# Mutational Analysis of an Antibody Fv Against Prochlorococcus Phosphofructokinase

The target was phosphofructokinase from Prochlorococcus, possibly a single domain of it: MKIVHLVISGLFAIMLWWQYPVLASEEIEFKTYMNSWNENIEKASRYLKEAEAEFKRGDELQGCVKQRQAAKYGIKGTESLIKAFEISESTSDLSNIQSGLDKWKELRDFC

The starting antibody Fv had a heavy variable domain (HC) and a light one (LC), each numbered sequentially: VH: QVQLLESGGKLVKPGGSLRLSCAASGFTFSSTSMIWIRQAPGKGLEWISYIFGSGGRAIYADSLMGRFTISRDNAKNSLYLQMNSLRTEDTAVYYCAREGTNSNGRGFIPFAIDHWGQGTLVTVSS VL: DIVMTQSPLSLPVTPGEPASISCRSSQSFMPYLGRSLLEWYLQKPGQSPQLLIYLVSNRASGVPDRFSGSGSGTDFTLKISRVEAEDAGVYYCMQNDFFPATFGGGTKVEIK

Predicted complex (target, then binder):
């Protein structure tokens, strides 16, 4: 079994160490899902910050547009993280990540 | 203005049951996740139960060991906590709280607990 | 469950002086926002808790700018630049990234 390096990009710092054991045959697939998570969560964070600004300005319509955009990317990213954790057999953490997915869906449906 | 008002707290003997209610107003209750939090006398805050908006999926702290059930009635804007097999360590003030959302076009506070009721006291004693 | 450890447990402060409260989590988390859902609550004597800070550093509506939050990873700090009499109470941090959400043990701020 080969330890795969976890990479986080953008605001979240670059993580250079493999924390999740994966088979060598699954390494490319694992990295693909981790990259998808990183990219989508960065977009979700930006849109959520924009939504907050619109709500503070009193623009409910634009706030909800940005909030749904944030949730769209949050859902996609978190689904990718679930897949990566399934590949690495890190299943003890999956219930918490699944609950995070549910929070993104609640945020999407609130508006 | 968001309002949360708990009721139903009283003295109950160990092994007994009690249902708490929380009346909600001033926001779209059916789309808002709700939380029960308790505080034993002289102690800190303990998150105990959470229920998602529509759909009613519930999550509990492990310490409850299946003795409590959170539920909601969206038609009545009401949140409930059914407490069974009560123990003396369940003695606490029980707070109804909501997960932060848009309220009256004001402030977006993602997932934080932005409003708390005044609490209702449950005493479990022989 | 994520353990949140606060220090100090008690913090007597002279009015006008700064105060600093530490909160440490048992593990690092950011599973769906890429930012910690780390919150601070104040419970004034005889009152329900109230939200002060969300997302580590964002002040809730109506919270004075003398309150500031910071931190990353497992270490978080709430600072009060100039403590006032109305700031007395118990301060709680809370992590909200993982179910169950968990509070720190509290820090009692007393005005001398």
């Amino acid at each position: 079994m080969k330890i795969v390096h976890l990479v986080i990009s953008g605001l979240f710092a670059i993580m250079l160490w493999w924390q999740y054991p994966v088979l060598a045959s699954e390494e490319i697939e694992f990295k693909t899902y981790m990259n998808s998570w990183n990219e989508n969560i960065e977009k979700a964070s930006r849109y959520l910050k924009e939504a907050e600004a619109e709500f503070k300005r009193g623009d409910e319509l634009q706030g909800c547009v940005k909030q749904r955009q944030a949730a769209k990317y949050g859902i996609k990213g978190t689904e990718s993280l679930i897949k990566a954790f399934e590949i690495s057999e890190s299943t003890s953490d999956l219930s918490n990540i699944q609950s995070g997915l549910d929070k993104w869906k609640e945020l999407r449906d609130f508006c | 203005q968001v309002q949360l008002l708990e009721s139903g707290g009283k003295l109950v003997k160990p092994g007994g049951s009690l249902r708490l209610s929380c009346a909600a107003s001033g926001f779209t209750f059916s789309s808002t996740s709700m939380i029960w939090i308790r505080q034993a006398p002289g102690k800190g805050l303990e998150w105990i139960s959470y229920i998602f908006g529509s759909g009613g999926r519930a999550i509990y702290a492990d310490s409850l060991m299946g003795r409590f059930t959170i539920s909601r009635d969206n038609a009545k804007n009401s949140l409930y906590l059914q407490m069974n097999s009560l123990r003396t360590e369940d003695t606490a003030v029980y707070y109804c709280a909501r997960e932060g959302t848009n309220s009256n076009g004001r402030g977006f506070i993602p997932f934080a607990i932005d409003h708390w009721g005044q609490g209702t006291l449950v005493t479990v004693s022989s | 469950d994520i353990v949140m450890t606060q220090s100090p447990l008690s913090l007597p402060v002279t009015p006008g002086e700064p105060a600093s409260i530490s909160c440490r989590s048992s593990q690092s988390f950011m599973p769906y926002l890429g930012r910690s859902l780390l919150e601070w609550y104040l419970q004034k004597p005889g009152q329900s808790p109230q939200l002060l800070i969300y997302l580590v550093s964002n002040r809730a509506s109506g919270v004075p700018d003398r309150f500031s939050g910071s931190g990353s990873g497992t270490d978080f700090t709430l600072k009060i630049s100039r403590v006032e009499a109305e700031d007395a109470g118990v301060y709680y941090c809370m992590q909200n990234d993982f179910f169950p959400a968990t509070f720190g043990g509290g820090t009692k701020v007393e005005i001398k």

All structures and binding effects described here were computed, the latter from a model's own rating of the interface, and nothing was measured.

## 1. LC A101Y

The first mutation, A101Y, lay in CDR-L3 of the LC, where Ala101 made no steady contact with the target. The change was predicted to improve binding, and A101Y was carried forward. In the model, Tyr101 formed a hydrogen bond with target Lys103. The likely reason is that tyrosine offered a polar hydroxyl within reach of the lysine, where alanine had nothing to offer.

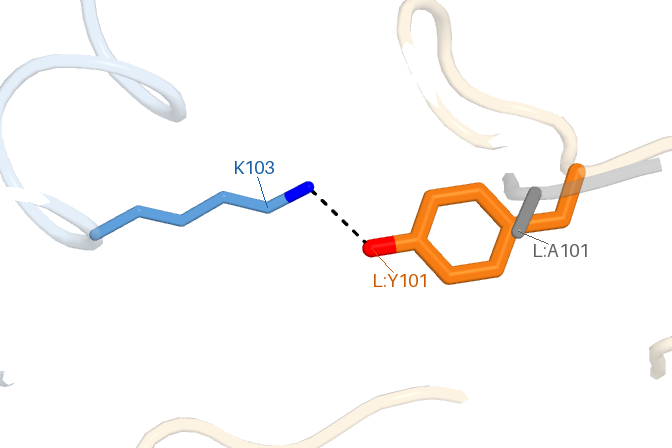
Close-up of LC A101Y, with the old side chain in gray, the new one in orange and target Lys103 in blue. Here and below, any dashes link polar atoms that lie close in one sampled model; only those that persist from model to model count as bonds in the text.

## 2. HC Y50W and LC L37G

This step paired Y50W in CDR-H2 of the HC with L37G in CDR-L1 of the LC. Tyr50 had packed against target Lys103, while Leu37 had no steady target contact. Together the mutations were predicted to be strongly deleterious, and the best design so far was kept. The model settled on no reliable placement for either new residue, so contacts cannot explain the result. Tryptophan is bulkier than tyrosine and glycine has no side chain, but the pair does not show which change did the harm.

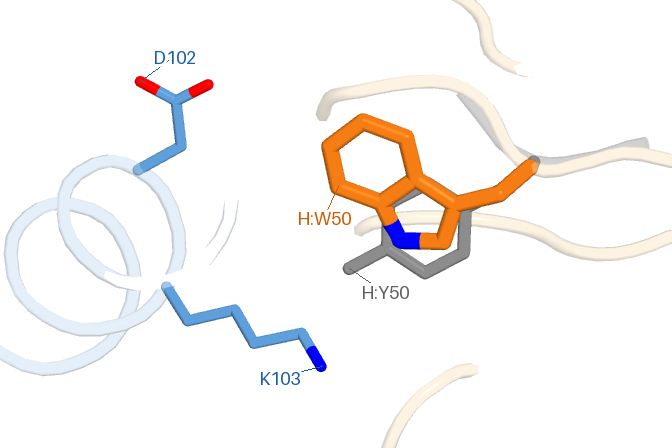
Close-up of HC Y50W with target residues Asp102 and Lys103.

## 3. LC F99T

The mutation F99T replaced a CDR-L3 residue of the LC. Phe99 had packed on target Ser99 and Lys103, and its backbone had hydrogen-bonded to target Asn96. The variant underperformed the best design so far in silico and was dropped. Thr99 kept only a hydrogen bond to Asn96, now from its side chain. Threonine was probably too small to replace the contact that phenylalanine had made with Ser99.

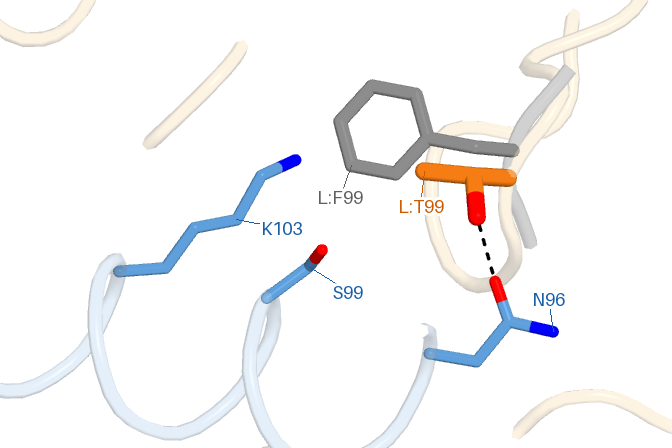
Close-up of LC F99T with target residues Asn96, Ser99 and Lys103.

## 4. LC F98N

Next to that position, F98N changed another CDR-L3 residue of the LC. Phe98 had packed on target Asn96. Predicted affinity was higher with the mutation, which joined A101Y in the best design so far. Asn98 itself made only marginal contact with Asn96, so the gain did not come from a larger contact at this position. A polar side chain may simply have suited this polar neighbor better than a greasy ring. Elsewhere, HC Phe108 gained packing on target Ala51, and HC Phe111 on target Trp104.

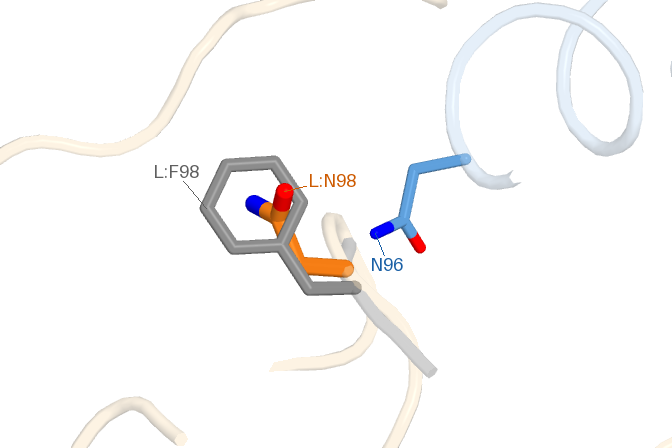
Close-up of LC F98N with target residue Asn96.

## 5. LC P31L

In CDR-L1 of the LC, P31L replaced a proline that made only slight contact with target Trp37. The mutation was predicted to impair binding and was not kept. Leu31 did find a new partner, packing on target Leu81, but LC Leu33 lost its packing on target Lys103 and HC Phe111 its packing on target Leu107. The local contact therefore does not explain the loss. One possibility is that the loop suffered without proline's rigidity.

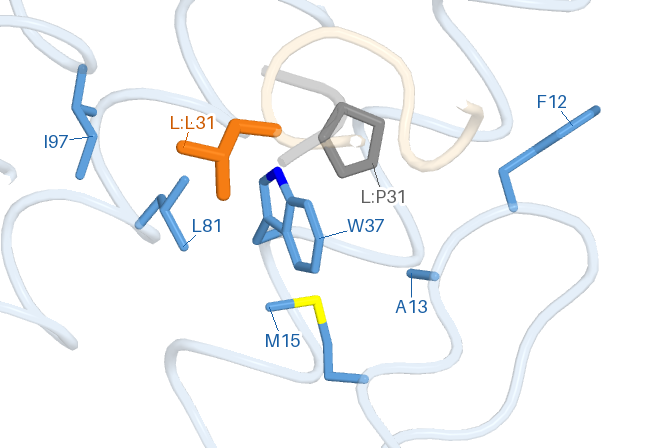
Close-up of LC P31L with target residues Phe12, Ala13, Met15, Trp37, Leu81 and Ile97.

## 6. LC G34N

Further along the same loop, G34N gave a side chain to a glycine whose backbone had hydrogen-bonded to target Ser45. The complex was predicted to be destabilized, and the best design so far stood. Asn34 reached Ser45 through its side chain instead and packed on target Ile41, while LC Leu33 again lost its packing on Lys103. Placing a polar side chain against greasy isoleucine was probably a poor trade for glycine's compact fit.

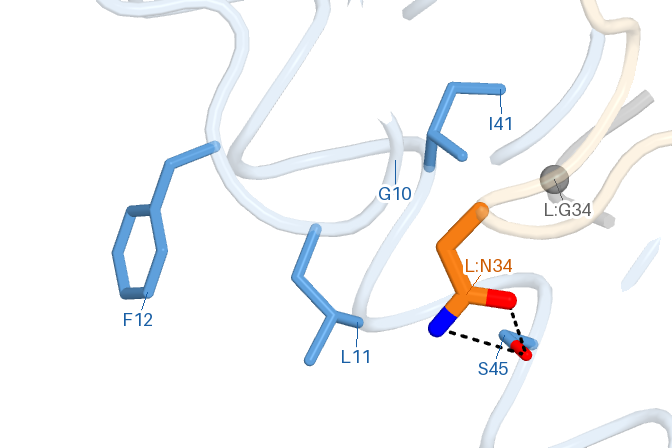
Close-up of LC G34N with target residues Gly10, Leu11, Phe12, Ile41 and Ser45.

## 7. HC S33K

The mutation S33K fell in CDR-H1 of the HC, where Ser33 had formed a hydrogen bond with target Glu106. On charge alone, a lysine facing a glutamate might look attractive. Binding was nevertheless predicted to be strongly impaired, and the serine was retained. Lys33 had no dependable modeled position, so its contacts cannot be read. Its much greater length may have been hard to accommodate where a small serine had fitted.

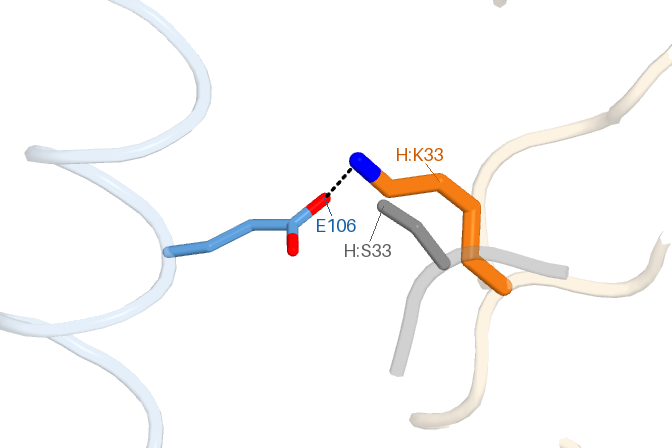
Close-up of HC S33K with target residue Glu106.

## 8. LC Y54I

Tyr54 is a framework residue of the LC that made only glancing contact with target Glu52. Y54I replaced it with a branched aliphatic side chain. The mutation was predicted to be strongly deleterious and was not carried forward. The placement of Ile54 was unreliable, and the slight contact lost with Glu52 seems too small to account for the drop. Tyr54 may have mattered more for supporting the antibody's own loops than for touching the target.

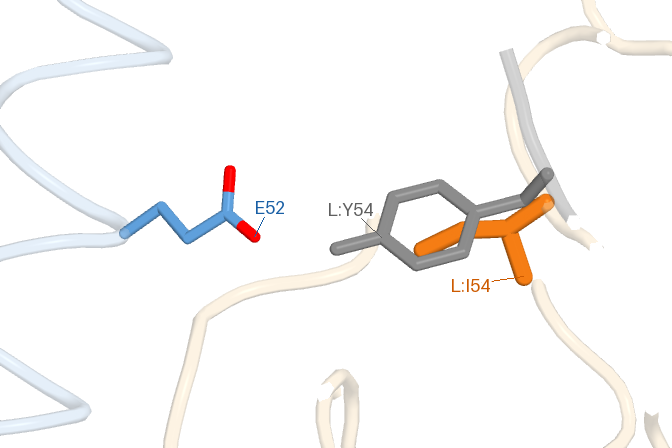
Close-up of LC Y54I with target residue Glu52.

## 9. LC L55F

At the neighboring position, in CDR-L2 of the LC, L55F exchanged one hydrophobic side chain for a larger one. Leu55 had no steady contact with the target. The mutation was predicted to be about neutral, so the best design so far was unchanged. Phe55 did not touch the target steadily either, which fits the flat result, although HC Phe111 lost its packing on target Leu107.

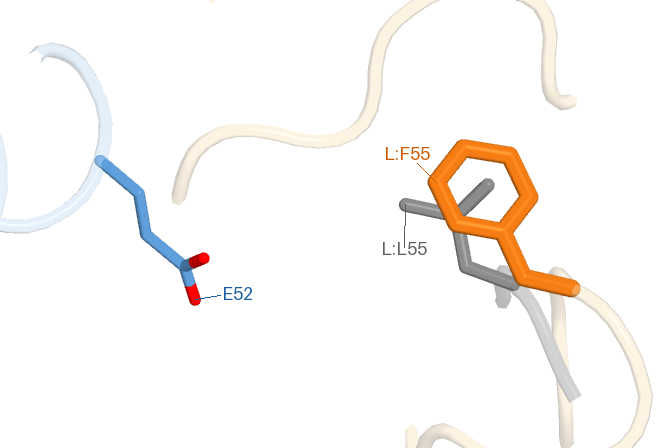
Close-up of LC L55F with target residue Glu52.

## 10. HC S54D and LC F99Y

Two mutations were combined here: S54D in CDR-H2 of the HC and F99Y in CDR-L3 of the LC. Ser54 had lightly touched target Glu106. Phe99 still packed on target Ser99 and Lys103, with its backbone bonded to Asn96. The pair was predicted to impair binding and was set aside. Asp54 had no steady contact, while Tyr99 kept Ser99, gained a hydrogen bond to target Asp102 and lost Lys103 and Asn96. Repulsion between Asp54 and nearby Glu106 may have contributed, but the whole pose shifted and the two effects cannot be separated.

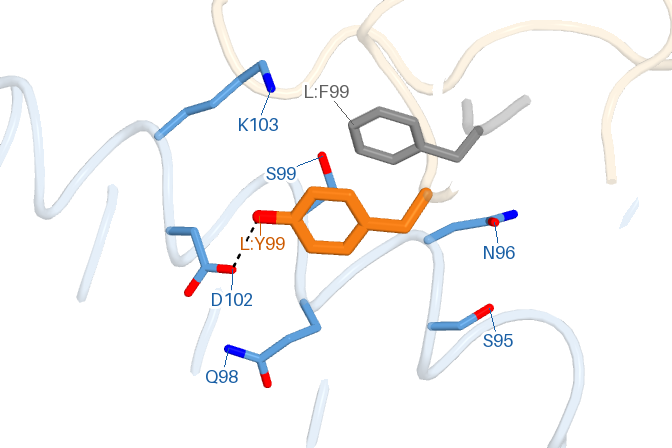
Close-up of LC F99Y with target residues Ser95, Asn96, Gln98, Ser99, Asp102 and Lys103.

## 11. HC Y50F and HC F111L

Both mutations of this step were in the HC: Y50F in CDR-H2 and F111L in CDR-H3. Tyr50 had packed on target Lys103, and Phe111 on target Lys103, Trp104 and Leu107. The double mutant had lower predicted affinity and was rejected. Phe50 scarcely met Lys103, and Leu111 held on to Leu107 alone. Leucine's smaller, non-aromatic side chain probably covered less of the target than phenylalanine had, though the share owed to each mutation is unknown.

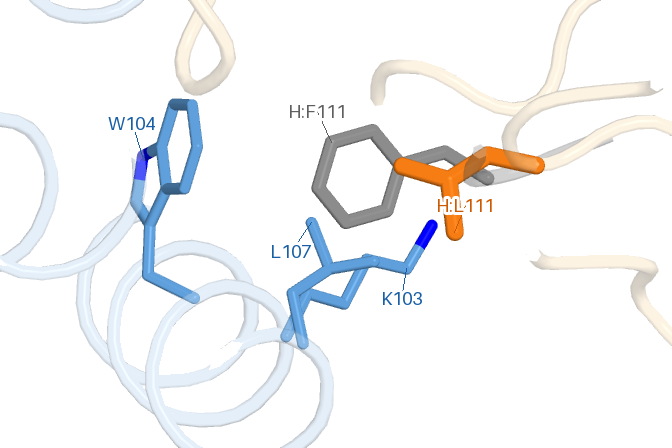
Close-up of HC F111L with target residues Lys103, Trp104 and Leu107.

## 12. LC Y54S

Y54S returned to the LC framework tyrosine beside target Glu52, this time substituting a small polar residue. The complex was predicted to be strongly destabilized, and Tyr54 stayed. Ser54 made no steady contact. Several HC contacts also disappeared, including the packing of Phe52 on target Lys103 and the hydrogen bond from Asn102 to target Gln67. Neither isoleucine nor serine supplies an aromatic ring, which may be what this position needs.

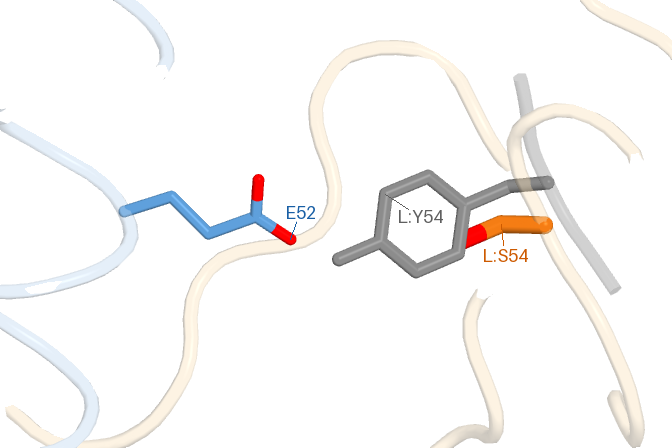
Close-up of LC Y54S with target residue Glu52.

## 13. HC T32Y and LC L33F

This step enlarged two CDR1 residues, through T32Y in the HC and L33F in the LC. Thr32 had brushed target Glu106 and Phe110, while Leu33 had packed on target Gly100, Lys103 and Trp104. In silico, the pair underperformed the best design so far and was discarded. Tyr32 did pack on Phe110, but Phe33 lost Gly100, and HC Phe108 and Phe111 lost some of their packing. The added bulk may have disturbed these neighbors, without showing which mutation was responsible.

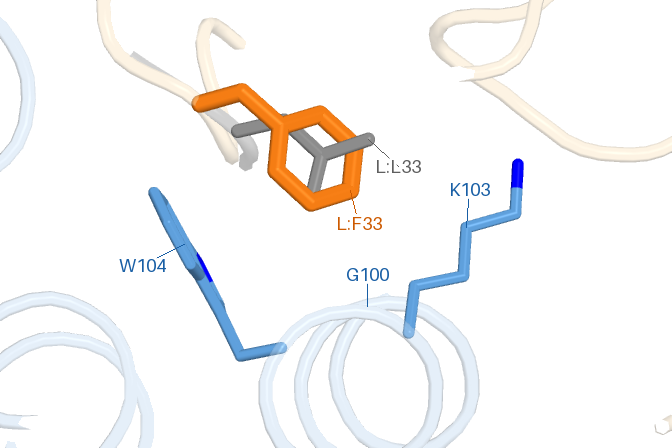
Close-up of LC L33F with target residues Gly100, Lys103 and Trp104.

## 14. HC G53R

The mutation G53R placed a long, positively charged side chain in CDR-H2 of the HC. The backbone of Gly53 had hydrogen-bonded to target Glu106. The change was predicted to be deleterious and was not kept, even though Arg53 packed on Glu106 and formed a salt bridge with target Asp109. Three HC phenylalanines, at 52, 108 and 111, each lost a packing contact. The arginine's size probably cost more than its charge returned.

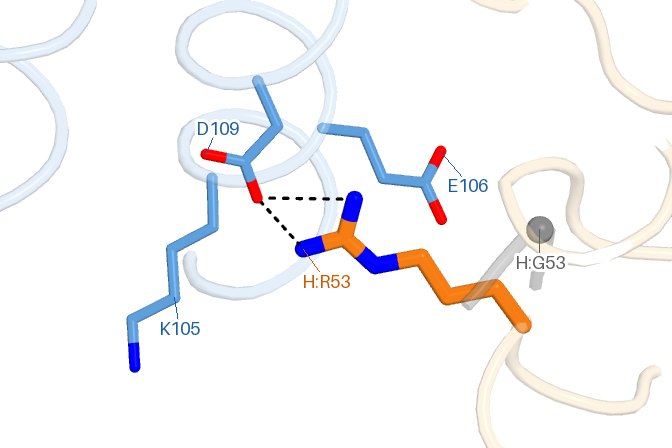
Close-up of HC G53R with target residues Lys105, Glu106 and Asp109.

## 15. HC T101L and LC Y32L

T101L in CDR-H3 of the HC was tested together with Y32L in CDR-L1 of the LC. Thr101 had packed on target Leu107 and Phe110. Tyr32 had packed on target Asn96 and Ile97, with a backbone hydrogen bond to Trp104. The pair outperformed the best design so far in silico, and both mutations were carried forward. Leu101 packed on Phe110, while Leu32 kept all of the tyrosine's contacts and added Gly100. Leucine probably suited the hydrophobic Phe110 and Ile97, but the gain belongs to the pair.

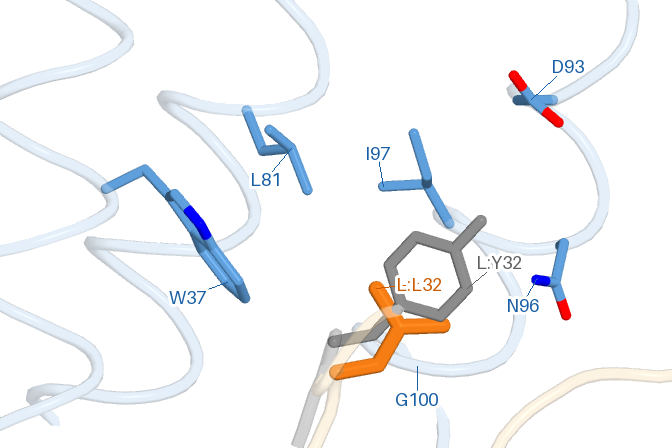
Close-up of LC Y32L with target residues Trp37, Leu81, Asp93, Asn96, Ile97 and Gly100.

## 16. HC I109L and LC F99N

This step joined I109L in CDR-H3 of the HC to F99N in CDR-L3 of the LC. Ile109 had no steady target contact, and Phe99 had its familiar contacts with Asn96, Ser99 and Lys103. The pair was predicted to stabilize the complex and became part of the best design so far. Leu109 still touched nothing steadily. Asn99 kept the backbone hydrogen bond to Asn96, packed on that residue and hydrogen-bonded to Ser99. A polar side chain probably matched these polar partners well, although the contribution of I109L was not isolated.

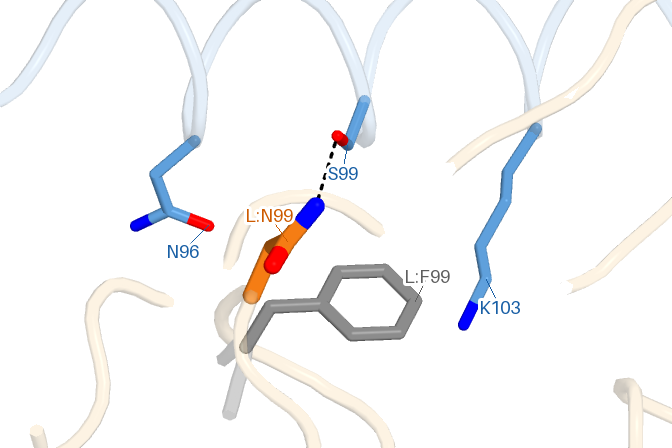
Close-up of LC F99N with target residues Asn96, Ser99 and Lys103.

## 17. HC N104S and HC F108A

Two CDR-H3 mutations in the HC, N104S and F108A, were made together. Asn104 had only grazed target Glu60, whereas Phe108 had packed on target Leu48, Glu52 and Phe55. Predicted affinity was essentially unchanged, and neither mutation was adopted. Ser104 grazed Glu60 as before. Ala108 lost all of the phenylalanine's packing and gained a backbone hydrogen bond to target Gln67. Contacts alone would have suggested a loss, so they do not explain the tie.

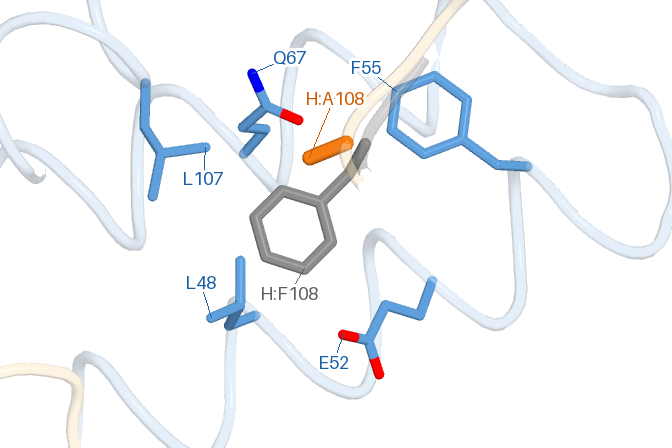
Close-up of HC F108A with target residues Leu48, Glu52, Phe55, Gln67 and Leu107.

## The best design overall

The best design overall was the one reached at step 16. It carried T101L and I109L in the HC, and Y32L, F98N, F99N and A101Y in the LC. Its predicted affinity was far higher than that of the starting Fv.

Best design: VH: QVQLLESGGKLVKPGGSLRLSCAASGFTFSSTSMIWIRQAPGKGLEWISYIFGSGGRAIYADSLMGRFTISRDNAKNSLYLQMNSLRTEDTAVYYCAREGLNSNGRGFLPFAIDHWGQGTLVTVSS VL: DIVMTQSPLSLPVTPGEPASISCRSSQSFMPLLGRSLLEWYLQKPGQSPQLLIYLVSNRASGVPDRFSGSGSGTDFTLKISRVEAEDAGVYYCMQNDNNPYTFGGGTKVEIK

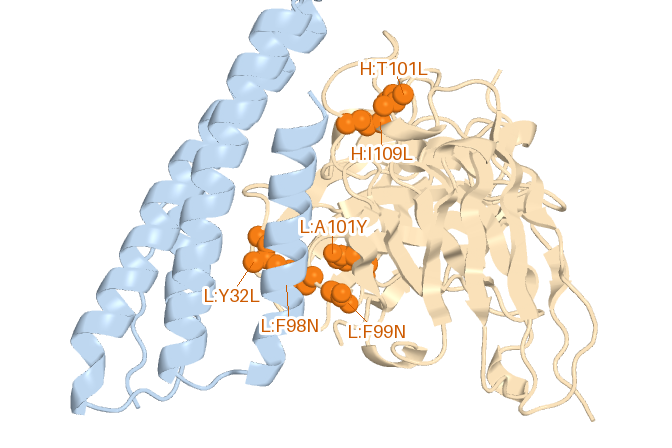
The whole final complex, with the target in pale blue, the binder in pale orange and the side chains that differ from the start as orange spheres.

## What this target wants from a binder

The predictions favored a binder that reads the target's helical stretch from Asn96 to Phe110 with a mixture of polar and hydrophobic side chains. In CDR-L3, the clearest single gains were tyrosine at LC 101, near Lys103, and asparagine at LC 98, near Asn96. Asparagine also appeared favorable at LC 99, although it was tested only alongside HC I109L. Threonine there was worse on its own, and tyrosine was worse when paired with HC S54D. Leucine at HC 101 and LC 32 was favored as a pair, facing Phe110 and Ile97.

Other positions were best left alone. The predictions favored small residues at HC 33 and HC 53, close to Glu106, where lysine and arginine respectively were worse despite their favorable charge. LC Pro31 and Gly34 also resisted replacement, and LC Tyr54 tolerated neither isoleucine nor serine. HC Tyr50, HC Phe111 and LC Leu33 seemed worth keeping, but they were changed only in pairs, so that advice is tentative.

Not every contact proved essential in the model: removing the ring of HC Phe108, together with N104S, made almost no difference. LC 55 also accepted a larger side chain without benefit. What the predictions most often disfavored was added bulk or charge in tight places, even where it created a new contact.